Side-chain changes in a minibinder against a DUF4383 protein

The target is a DUF4383 domain-containing protein from the Terrabacteria group, possibly a single domain of it.

Target sequence: MHLPGSEQTARRFALLNVLIGITGFTGPAVTGNRDGVVNIRTGKLFGVFGMNWAHASLHLGFGLLGLTRFARPPTRYMRLTAGLFGALTAAYAWMFRGRPGVHMMMGMAVNRPANLVHLTWAALGLLYGLRRTDRIGAGRAAAGRSLRDAAG

The starting binder has 65 residues: MIRRLIRAWLRILLPAAKEELEYDEQQREYLKHHPDDQEEYEYVTQTVPGAKKFISFMESIFRAL

Co-folded model of the target and the binder:
Amino acid sequence: MHLPGSEQTARRFALLNVLIGITGFTGPAVTGNRDGVVNIRTGKLFGVFGMNWAHASLHLGFGLLGLTRFARPPTRYMRLTAGLFGALTAAYAWMFRGRPGVHMMMGMAVNRPANLVHLTWAALGLLYGLRRTDRIGAGRAAAGRSLRDAAG
Amino acid sequence: MIRRLIRAWLRILLPAAKEELEYDEQQREYLKHHPDDQEEYEYVTQTVPGAKKFISFMESIFRAL
């Protein structure tokens, strides 16, 4: 018996992060963009989610990482997702305590809707990062023998 | 179950987005009366229609669930 969707889930998250990053750099998608075709300065993705170059870079970079061998096995990438976005969620909550508006967190433009996405990423990262892995994936030699898969 | 999870998520997202919109509308009104911040006024004024469209779209999804 196997647990479906672990590798597919990690790939989907990696691709979603890449898309968020690309879209966050896309000037027309970022309301308030003052930089033309490539968004650099603070604006709001789709008018709602705080976004600037640093925030878009985080999603693009982490998404691209998820498409490489360094993010194998899939539960490792999902645990990294939980850790990164969990820390971002907690840091935002601690620093800004729900105050409205777009805030700068470590150079990234973040607001409450954006932080909700980070919380969602963290929760799903925990769910899929702590799942028991599918043993039928025995061809994944490095990942299948590591402590990273012991969560199953 | 997916339908319920999405509905629950939107019950948190929509109020947060609406509060950010209200904040932007308040800032727009404030900046309207402080002309030496015209660049910021234009920025905030541009974000309000986008936020309204997004919230309306997500509300229609929420009602369909």
């Amino acid at each position: 018996m196997h647990l479906p969707g672990s590798e597919q889930t990690a790939r989907r998250f990696a691709l979603l992060n890449v898309l968020i990053g690309i879209t966050g750099f896309t000037g027309p998608a970022v309301t308030g963009n003052r930089d033309g075709v490539v968004n650099i300065r603070t604006g709001k993705l789709f008018g709602v989610f705080g976004m600037n170059w640093a925030h878009a870079s985080l999603h693009l970079g982490f998404g691209l990482l998820g498409l490489t061998r360094f993010a194998r096995p899939p539960t490792r990438y999902m645990r990294l997702t939980a850790g990164l976005f969990g820390a971002l969620t907690a840091a935002y909550a601690w620093m800004f305590r729900g105050r409205p508006g777009v805030h700068m967190m470590m150079g990234m433009a973040v607001n409450r809707p954006a932080n909700l996405v980070h919380l969602t990423w963290a929760a799903l990262g925990l769910l899929y990062g702590l799942r028991r892995t599918d043993r039928i994936g025995a061809g994944r030699a490095a990942a299948g023998r590591s402590l990273r898969d012991a969560a199953g | 179950m997916i339908r319920r999870l999405i509905r629950a998520w939107l019950r948190i997202l929509l109020p947060a987005a609406k509060e950010e919109l209200e904040y932007d509308e308040q800032q727009r009104e404030y900046l309207k009366h402080h002309p030496d911040d015209q660049e910021e006024y234009e920025y905030v004024t541009q974000t309000v229609p986008g936020a309204k469209k997004f919230i309306s779209f997500m509300e229609s999804i929420f009602r369909a669930l």

The site combines a target helix (Arg112, Pro113, Leu116, Val117, Thr120), strand residues (Gly43, Lys44, Val48, Phe49) and loops (Thr31, Gly32, Phe46, Pro100, Gly101). The binder meets it with two helices. All structures and binding effects here are computed, not measured. Each candidate is compared with the working design, the best so far.

1. The first candidate carries E19H+F54L. Binder Glu19 forms a salt bridge with target Arg112, and binder Phe54 rests on target Phe46, Val48 and Phe49. Predicted binding is weaker. No reliable pose emerges, and either the lost charge or the lost ring could be responsible.

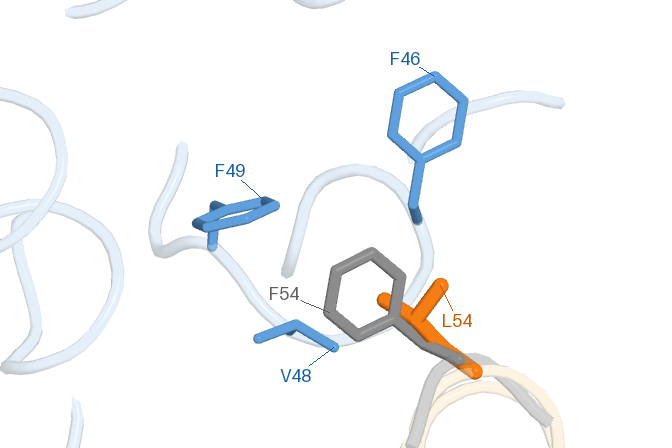
F54L beside target Phe46, Val48 and Phe49, with the old side chain gray, the new one orange and target residues blue. Dashes in these pictures mark polar contacts in a single prediction; the discussion ignores those that don't recur across predictions.

2. In H33R+G50A, binder His33 has no stable target contact, while Gly50 grazes target Phe46 and Gly47. The candidate greatly outperforms in silico and becomes the working design. Arg33 remains unengaged and Ala50 adds only a light touch on target Thr31, although binder Glu20 and Gln46 gain polar bonds to target Lys44 and Gly32, respectively. Alanine may steady the second helix, but neither change is isolated.

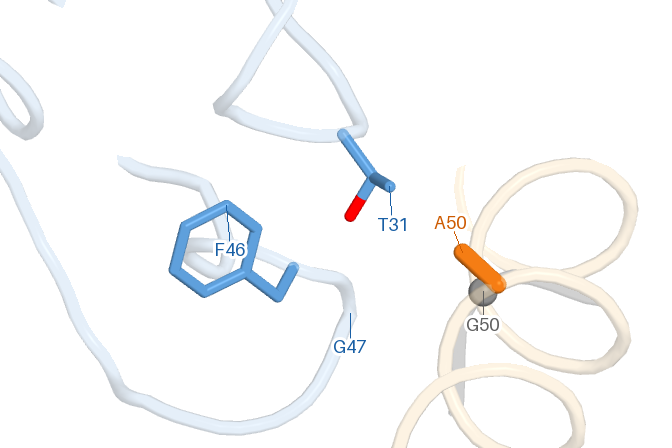
G50A with target Thr31, Phe46 and Gly47.

3. A17Y+Y23Q replaces binder Ala17, which brushes target Val48 and Pro113, and Tyr23, which lies on target Pro100 and Gly101. It is a poorer predicted binder. Tyr17 packs against target Val48, Phe49 and Pro113, and Gln23 hydrogen-bonds to the Gly101 backbone. However, binder Ile12, Leu13 and Glu20 each lose a contact, suggesting that the added bulk displaces neighbours.

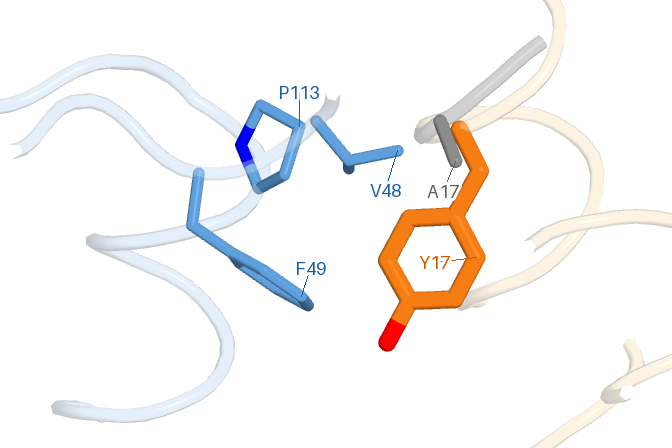
A17Y with target Val48, Phe49 and Pro113.

4. L13F alters a binder leucine that contacts target Phe49 and Pro113. The modelled interface improves, and the change is kept. Phe13 reaches target Val48, Phe49 and Leu116, so the larger ring probably fills this hydrophobic patch more completely.

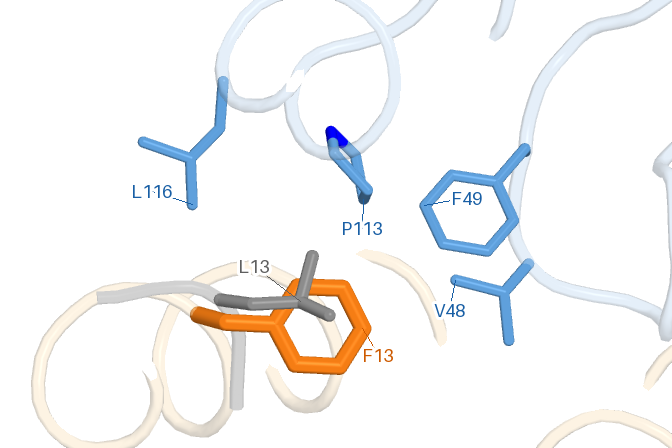
L13F with target Val48, Phe49, Pro113 and Leu116.

5. Next comes A16L+Y23F, where binder Ala16 just reaches target Pro113 and Tyr23 covers target Pro100 and Gly101. The pair is superior by the score and joins the working design. Leu16 packs against target Arg112, Pro113 and Leu116, while Phe23 preserves the loop contacts. The added nonpolar packing is a plausible cause, though removing the hydroxyl may also contribute.

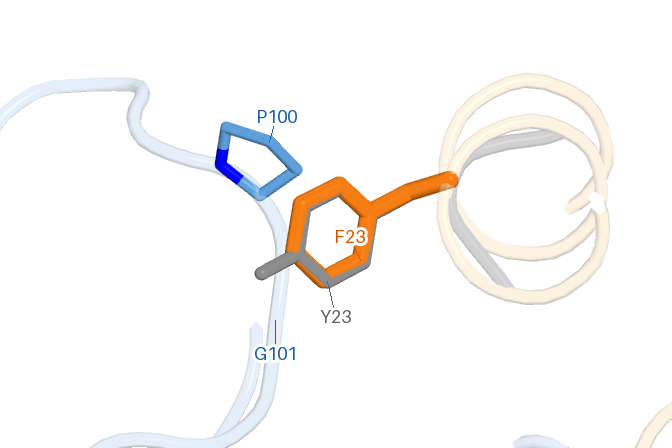
Y23F with target Pro100 and Gly101.

6. F13L+Q46M removes the binder ring on target Val48, Phe49 and Leu116, together with a glutamine that touches target Thr31 and hydrogen-bonds to the Gly32 backbone. This candidate underperforms in silico. Leu13 misses Val48, and Met46 touches Gly32 without the bond. The result agrees with the earlier preference for phenylalanine, but both losses may count.

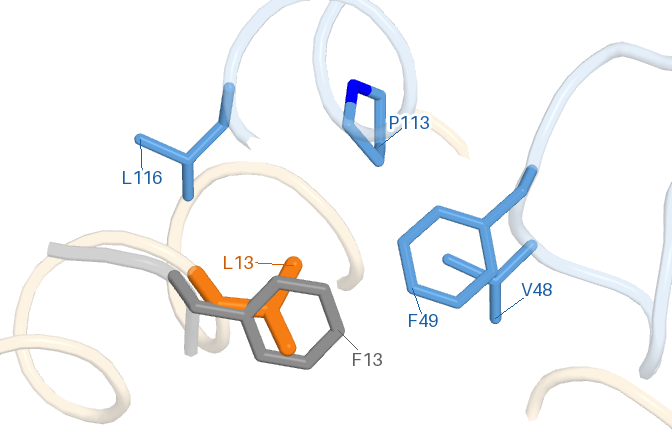
F13L with target Val48, Phe49, Pro113 and Leu116.

7. F13Y+E20D changes the same ring and binder Glu20, which packs on target Pro100 and Pro113, hydrogen-bonds to the Gly101 backbone and pairs with Arg112. Predicted binding is much weaker. Tyr13 retains the ring's contacts, whereas Asp20 keeps only the backbone bond. Aspartate seems too short to reach all these partners, although burying the tyrosine hydroxyl could also be costly.

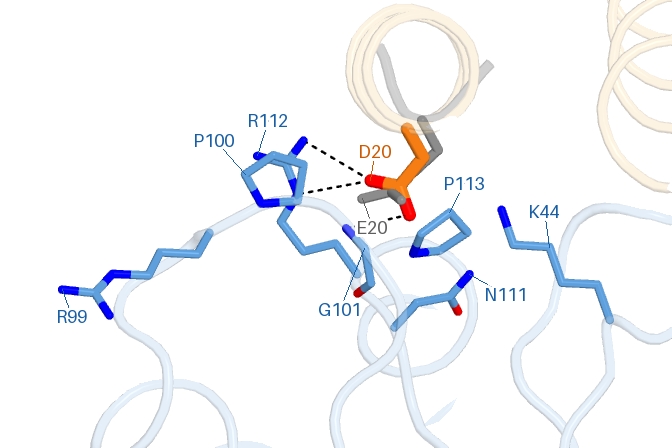
E20D with target Pro100, Gly101, Arg112 and Pro113.

8. Y43D replaces a binder tyrosine lying across target Thr31, Gly32 and Gly43. The score is essentially unchanged, and the working design stands. Asp43 still touches Gly32 and forms a salt bridge with target Arg34, which may offset the lost packing.

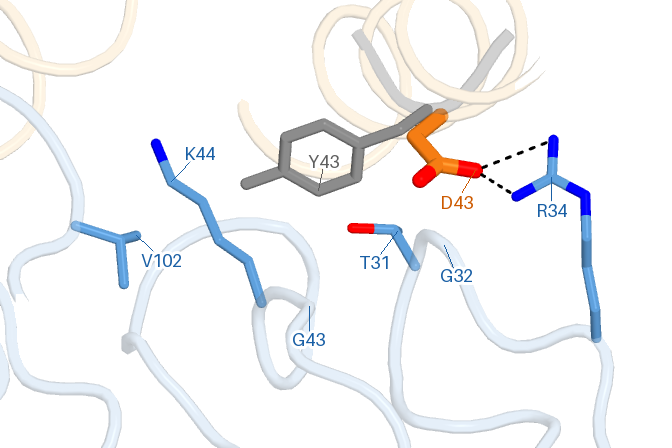
Y43D with target Thr31, Gly32, Arg34 and Gly43.

9. F54D substitutes an acid for the binder ring on target Phe46, Val48 and Phe49. The modelled interface deteriorates sharply. Asp54 only skims target Phe46, Gly47 and Val48. This single change shows that the position matters, probably because a short, charged group cannot cover a nonpolar surface.

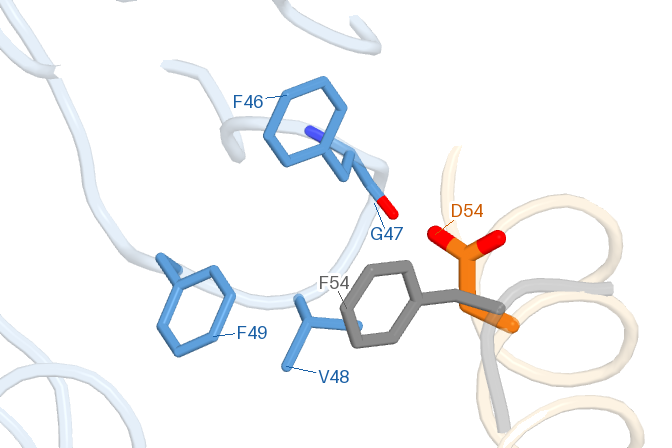
F54D with target Phe46, Gly47, Val48 and Phe49.

10. E39Q+F54I alters that ring along with binder Glu39, which leans on target Arg34 and forms a salt bridge with Arg41. The candidate is a far poorer predicted binder. Gln39 scarcely reaches Arg41, and Ile54 loses target Phe49. Hydrophobicity alone may not suffice at position 54, but the missing salt bridge confounds the comparison.

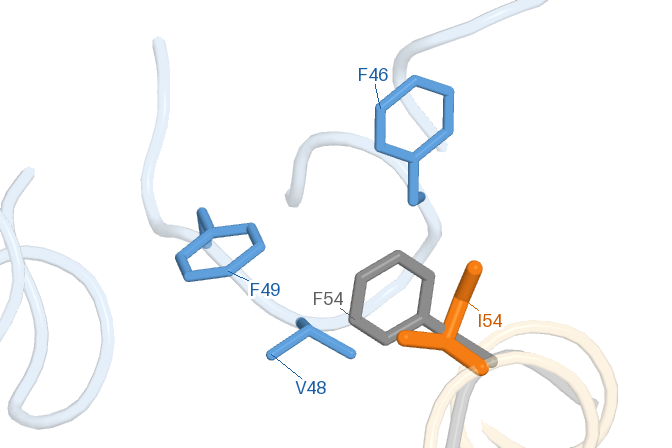
F54I with target Phe46, Val48 and Phe49.

11. Y43K+F54Y changes binder Tyr43, on target Thr31, Gly32 and Gly43, and Phe54, on target Phe46, Val48 and Phe49. Predicted binding is comparable, and neither change is adopted. Lys43 touches Gly32 and hydrogen-bonds to the target Thr42 backbone, while Tyr54 keeps all the ring's partners. Position 43 appears to accept either charge, and position 54 a similar aromatic.

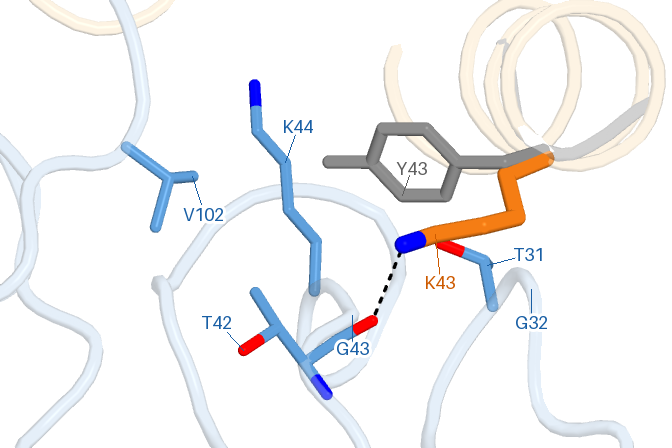
Y43K with target Thr31, Gly32, Thr42 and Gly43.

12. In E20N+A50L, binder Glu20 links the target's Pro100–Gly101 loop to Arg112 and Pro113, and Ala50 lightly touches target Thr31, Phe46 and Gly47. The pair is inferior by the score. Asn20 turns to target Lys44 and Gly47, and Leu50 packs on Phe46 and Gly47. Binder Phe23 leaves the loop, suggesting that the new contacts come at the cost of a shifted first helix.

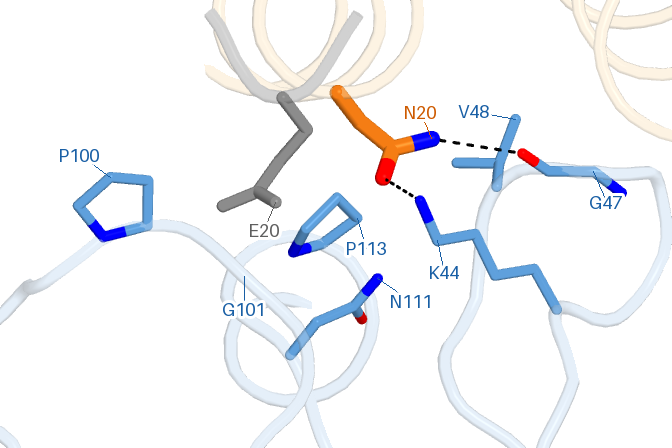
E20N with target Lys44, Gly47, Pro100, Gly101 and Pro113.

13. A50E+F54Q replaces binder Ala50, near target Thr31, Phe46 and Gly47, and Phe54, on target Phe46, Val48 and Phe49. It underperforms in silico. Glu50 packs more closely against the same neighbours, but Gln54 lacks the Phe49 contact. Two polar groups probably suit this largely nonpolar patch poorly.

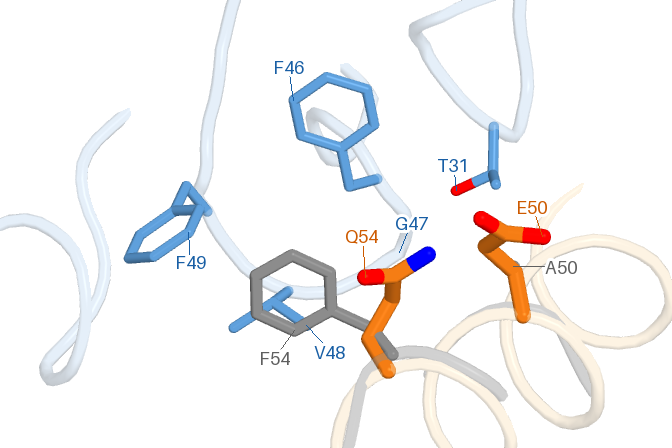
A50E+F54Q with target Thr31, Phe46, Gly47, Val48 and Phe49.

14. E20L+E39M exchanges binder Glu20 and Glu39, paired with target Arg112 and Arg41 respectively, for hydrophobic residues. Predicted binding is far weaker. The binder has no dependable placement, plausibly because neither replacement can form a salt bridge.

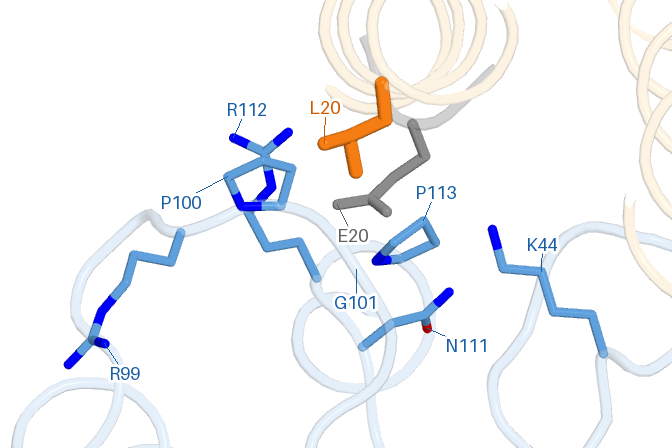
E20L, overlaid on the working design's pose, with target Pro100, Gly101, Arg112 and Pro113.

15. L16Y+D24G changes binder Leu16, set against target Arg112, Pro113 and Leu116, and Asp24, which pairs with target Lys44. The modelled interface deteriorates. Tyr16 loses Pro113, Gly24 makes no lasting contact, and binder Glu20 loses its bridge to Arg112. Crowding by tyrosine, the missing charge or a loosened helix could each explain this.

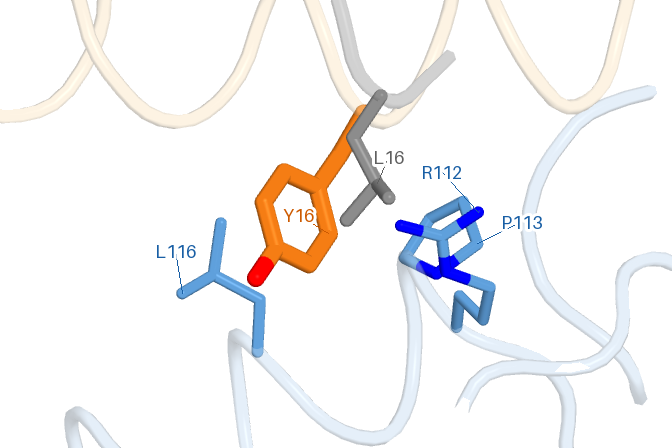
L16Y with target Arg112, Pro113 and Leu116.

16. E20K+E42I replaces binder Glu20 and Glu42, the salt-bridge partners of target Arg112 and Arg34 respectively. The candidate is markedly inferior by the score. Its pose is uncertain. Lysine would be expected to repel Arg112, and isoleucine offers Arg34 no countercharge.

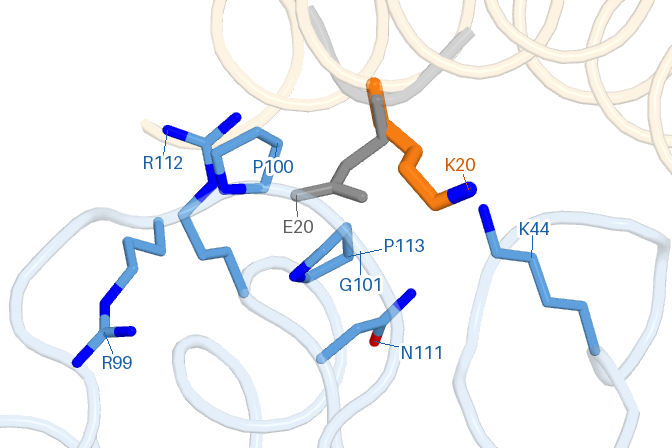
E20K, overlaid on the working design's pose, with target Lys44, Gly101, Arg112 and Pro113.

17. E19I+E20R removes both binder glutamates that pair with target Arg112. It is a much poorer predicted binder. No convincing complex forms in the model, probably because Arg112 loses its acidic partners and faces a like charge.

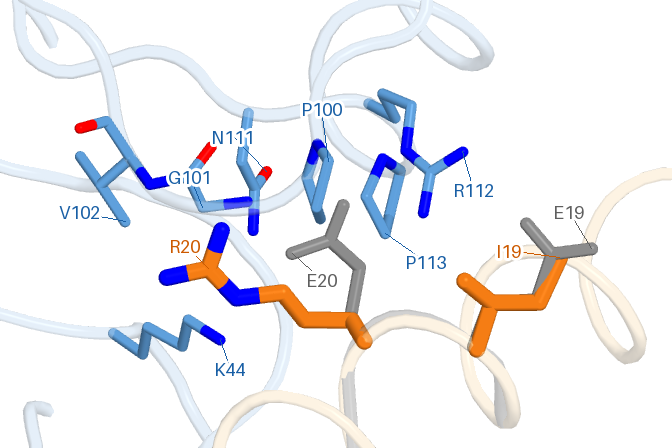
E19I+E20R, overlaid on the working design's pose, with target Lys44, Pro100, Arg112 and Pro113.

The best design overall is candidate 5, which carries L13F+A16L+Y23F+H33R+G50A. It far outperforms the starting binder in silico, and its interface is predicted with confidence.

Final sequence: MIRRLIRAWLRIFLPLAKEELEFDEQQREYLKRHPDDQEEYEYVTQTVPAAKKFISFMESIFRAL

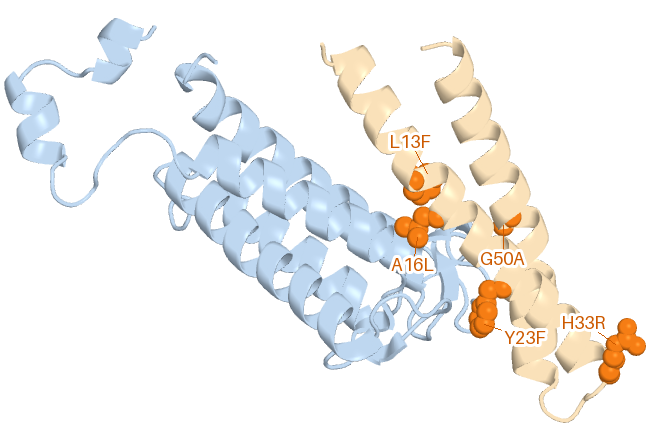
The final complex, with the target pale blue, the binder pale orange and side chains that differ from the start as orange spheres.

The predictions favor a binder that covers the target's nonpolar surface and supplies acids to the surrounding basic residues. The clearest preferences, each supported by a single change, are for phenylalanine at binder position 13, against target Val48, Phe49 and Leu116, and at 54, against target Phe46, Val48 and Phe49, where tyrosine also appears acceptable. Paired changes support leucine at 16, phenylalanine at 23 and alanine at 50, the last adopted with Arg33. Binder Trp9 and Ile12 also pack on target Leu116 but remain untested.

Among polar positions, the predictions most consistently favor binder Glu20, whose length and charge suit the gap between target Gly101 and Arg112. Every candidate replacing it fares worse, though always with a second change. Similar paired evidence supports keeping binder Glu19, Asp24, Glu39 and Glu42 opposite target Arg112, Lys44, Arg41 and Arg34, respectively, and binder Gln46 at the target Gly32 backbone. Position 43 is permissive. The models argue against removing these acids, placing positive charge near target Arg112, giving up the ring at 54, or adding bulk at 17 and 50, where extra contacts bring no predicted gain in the pairs tried.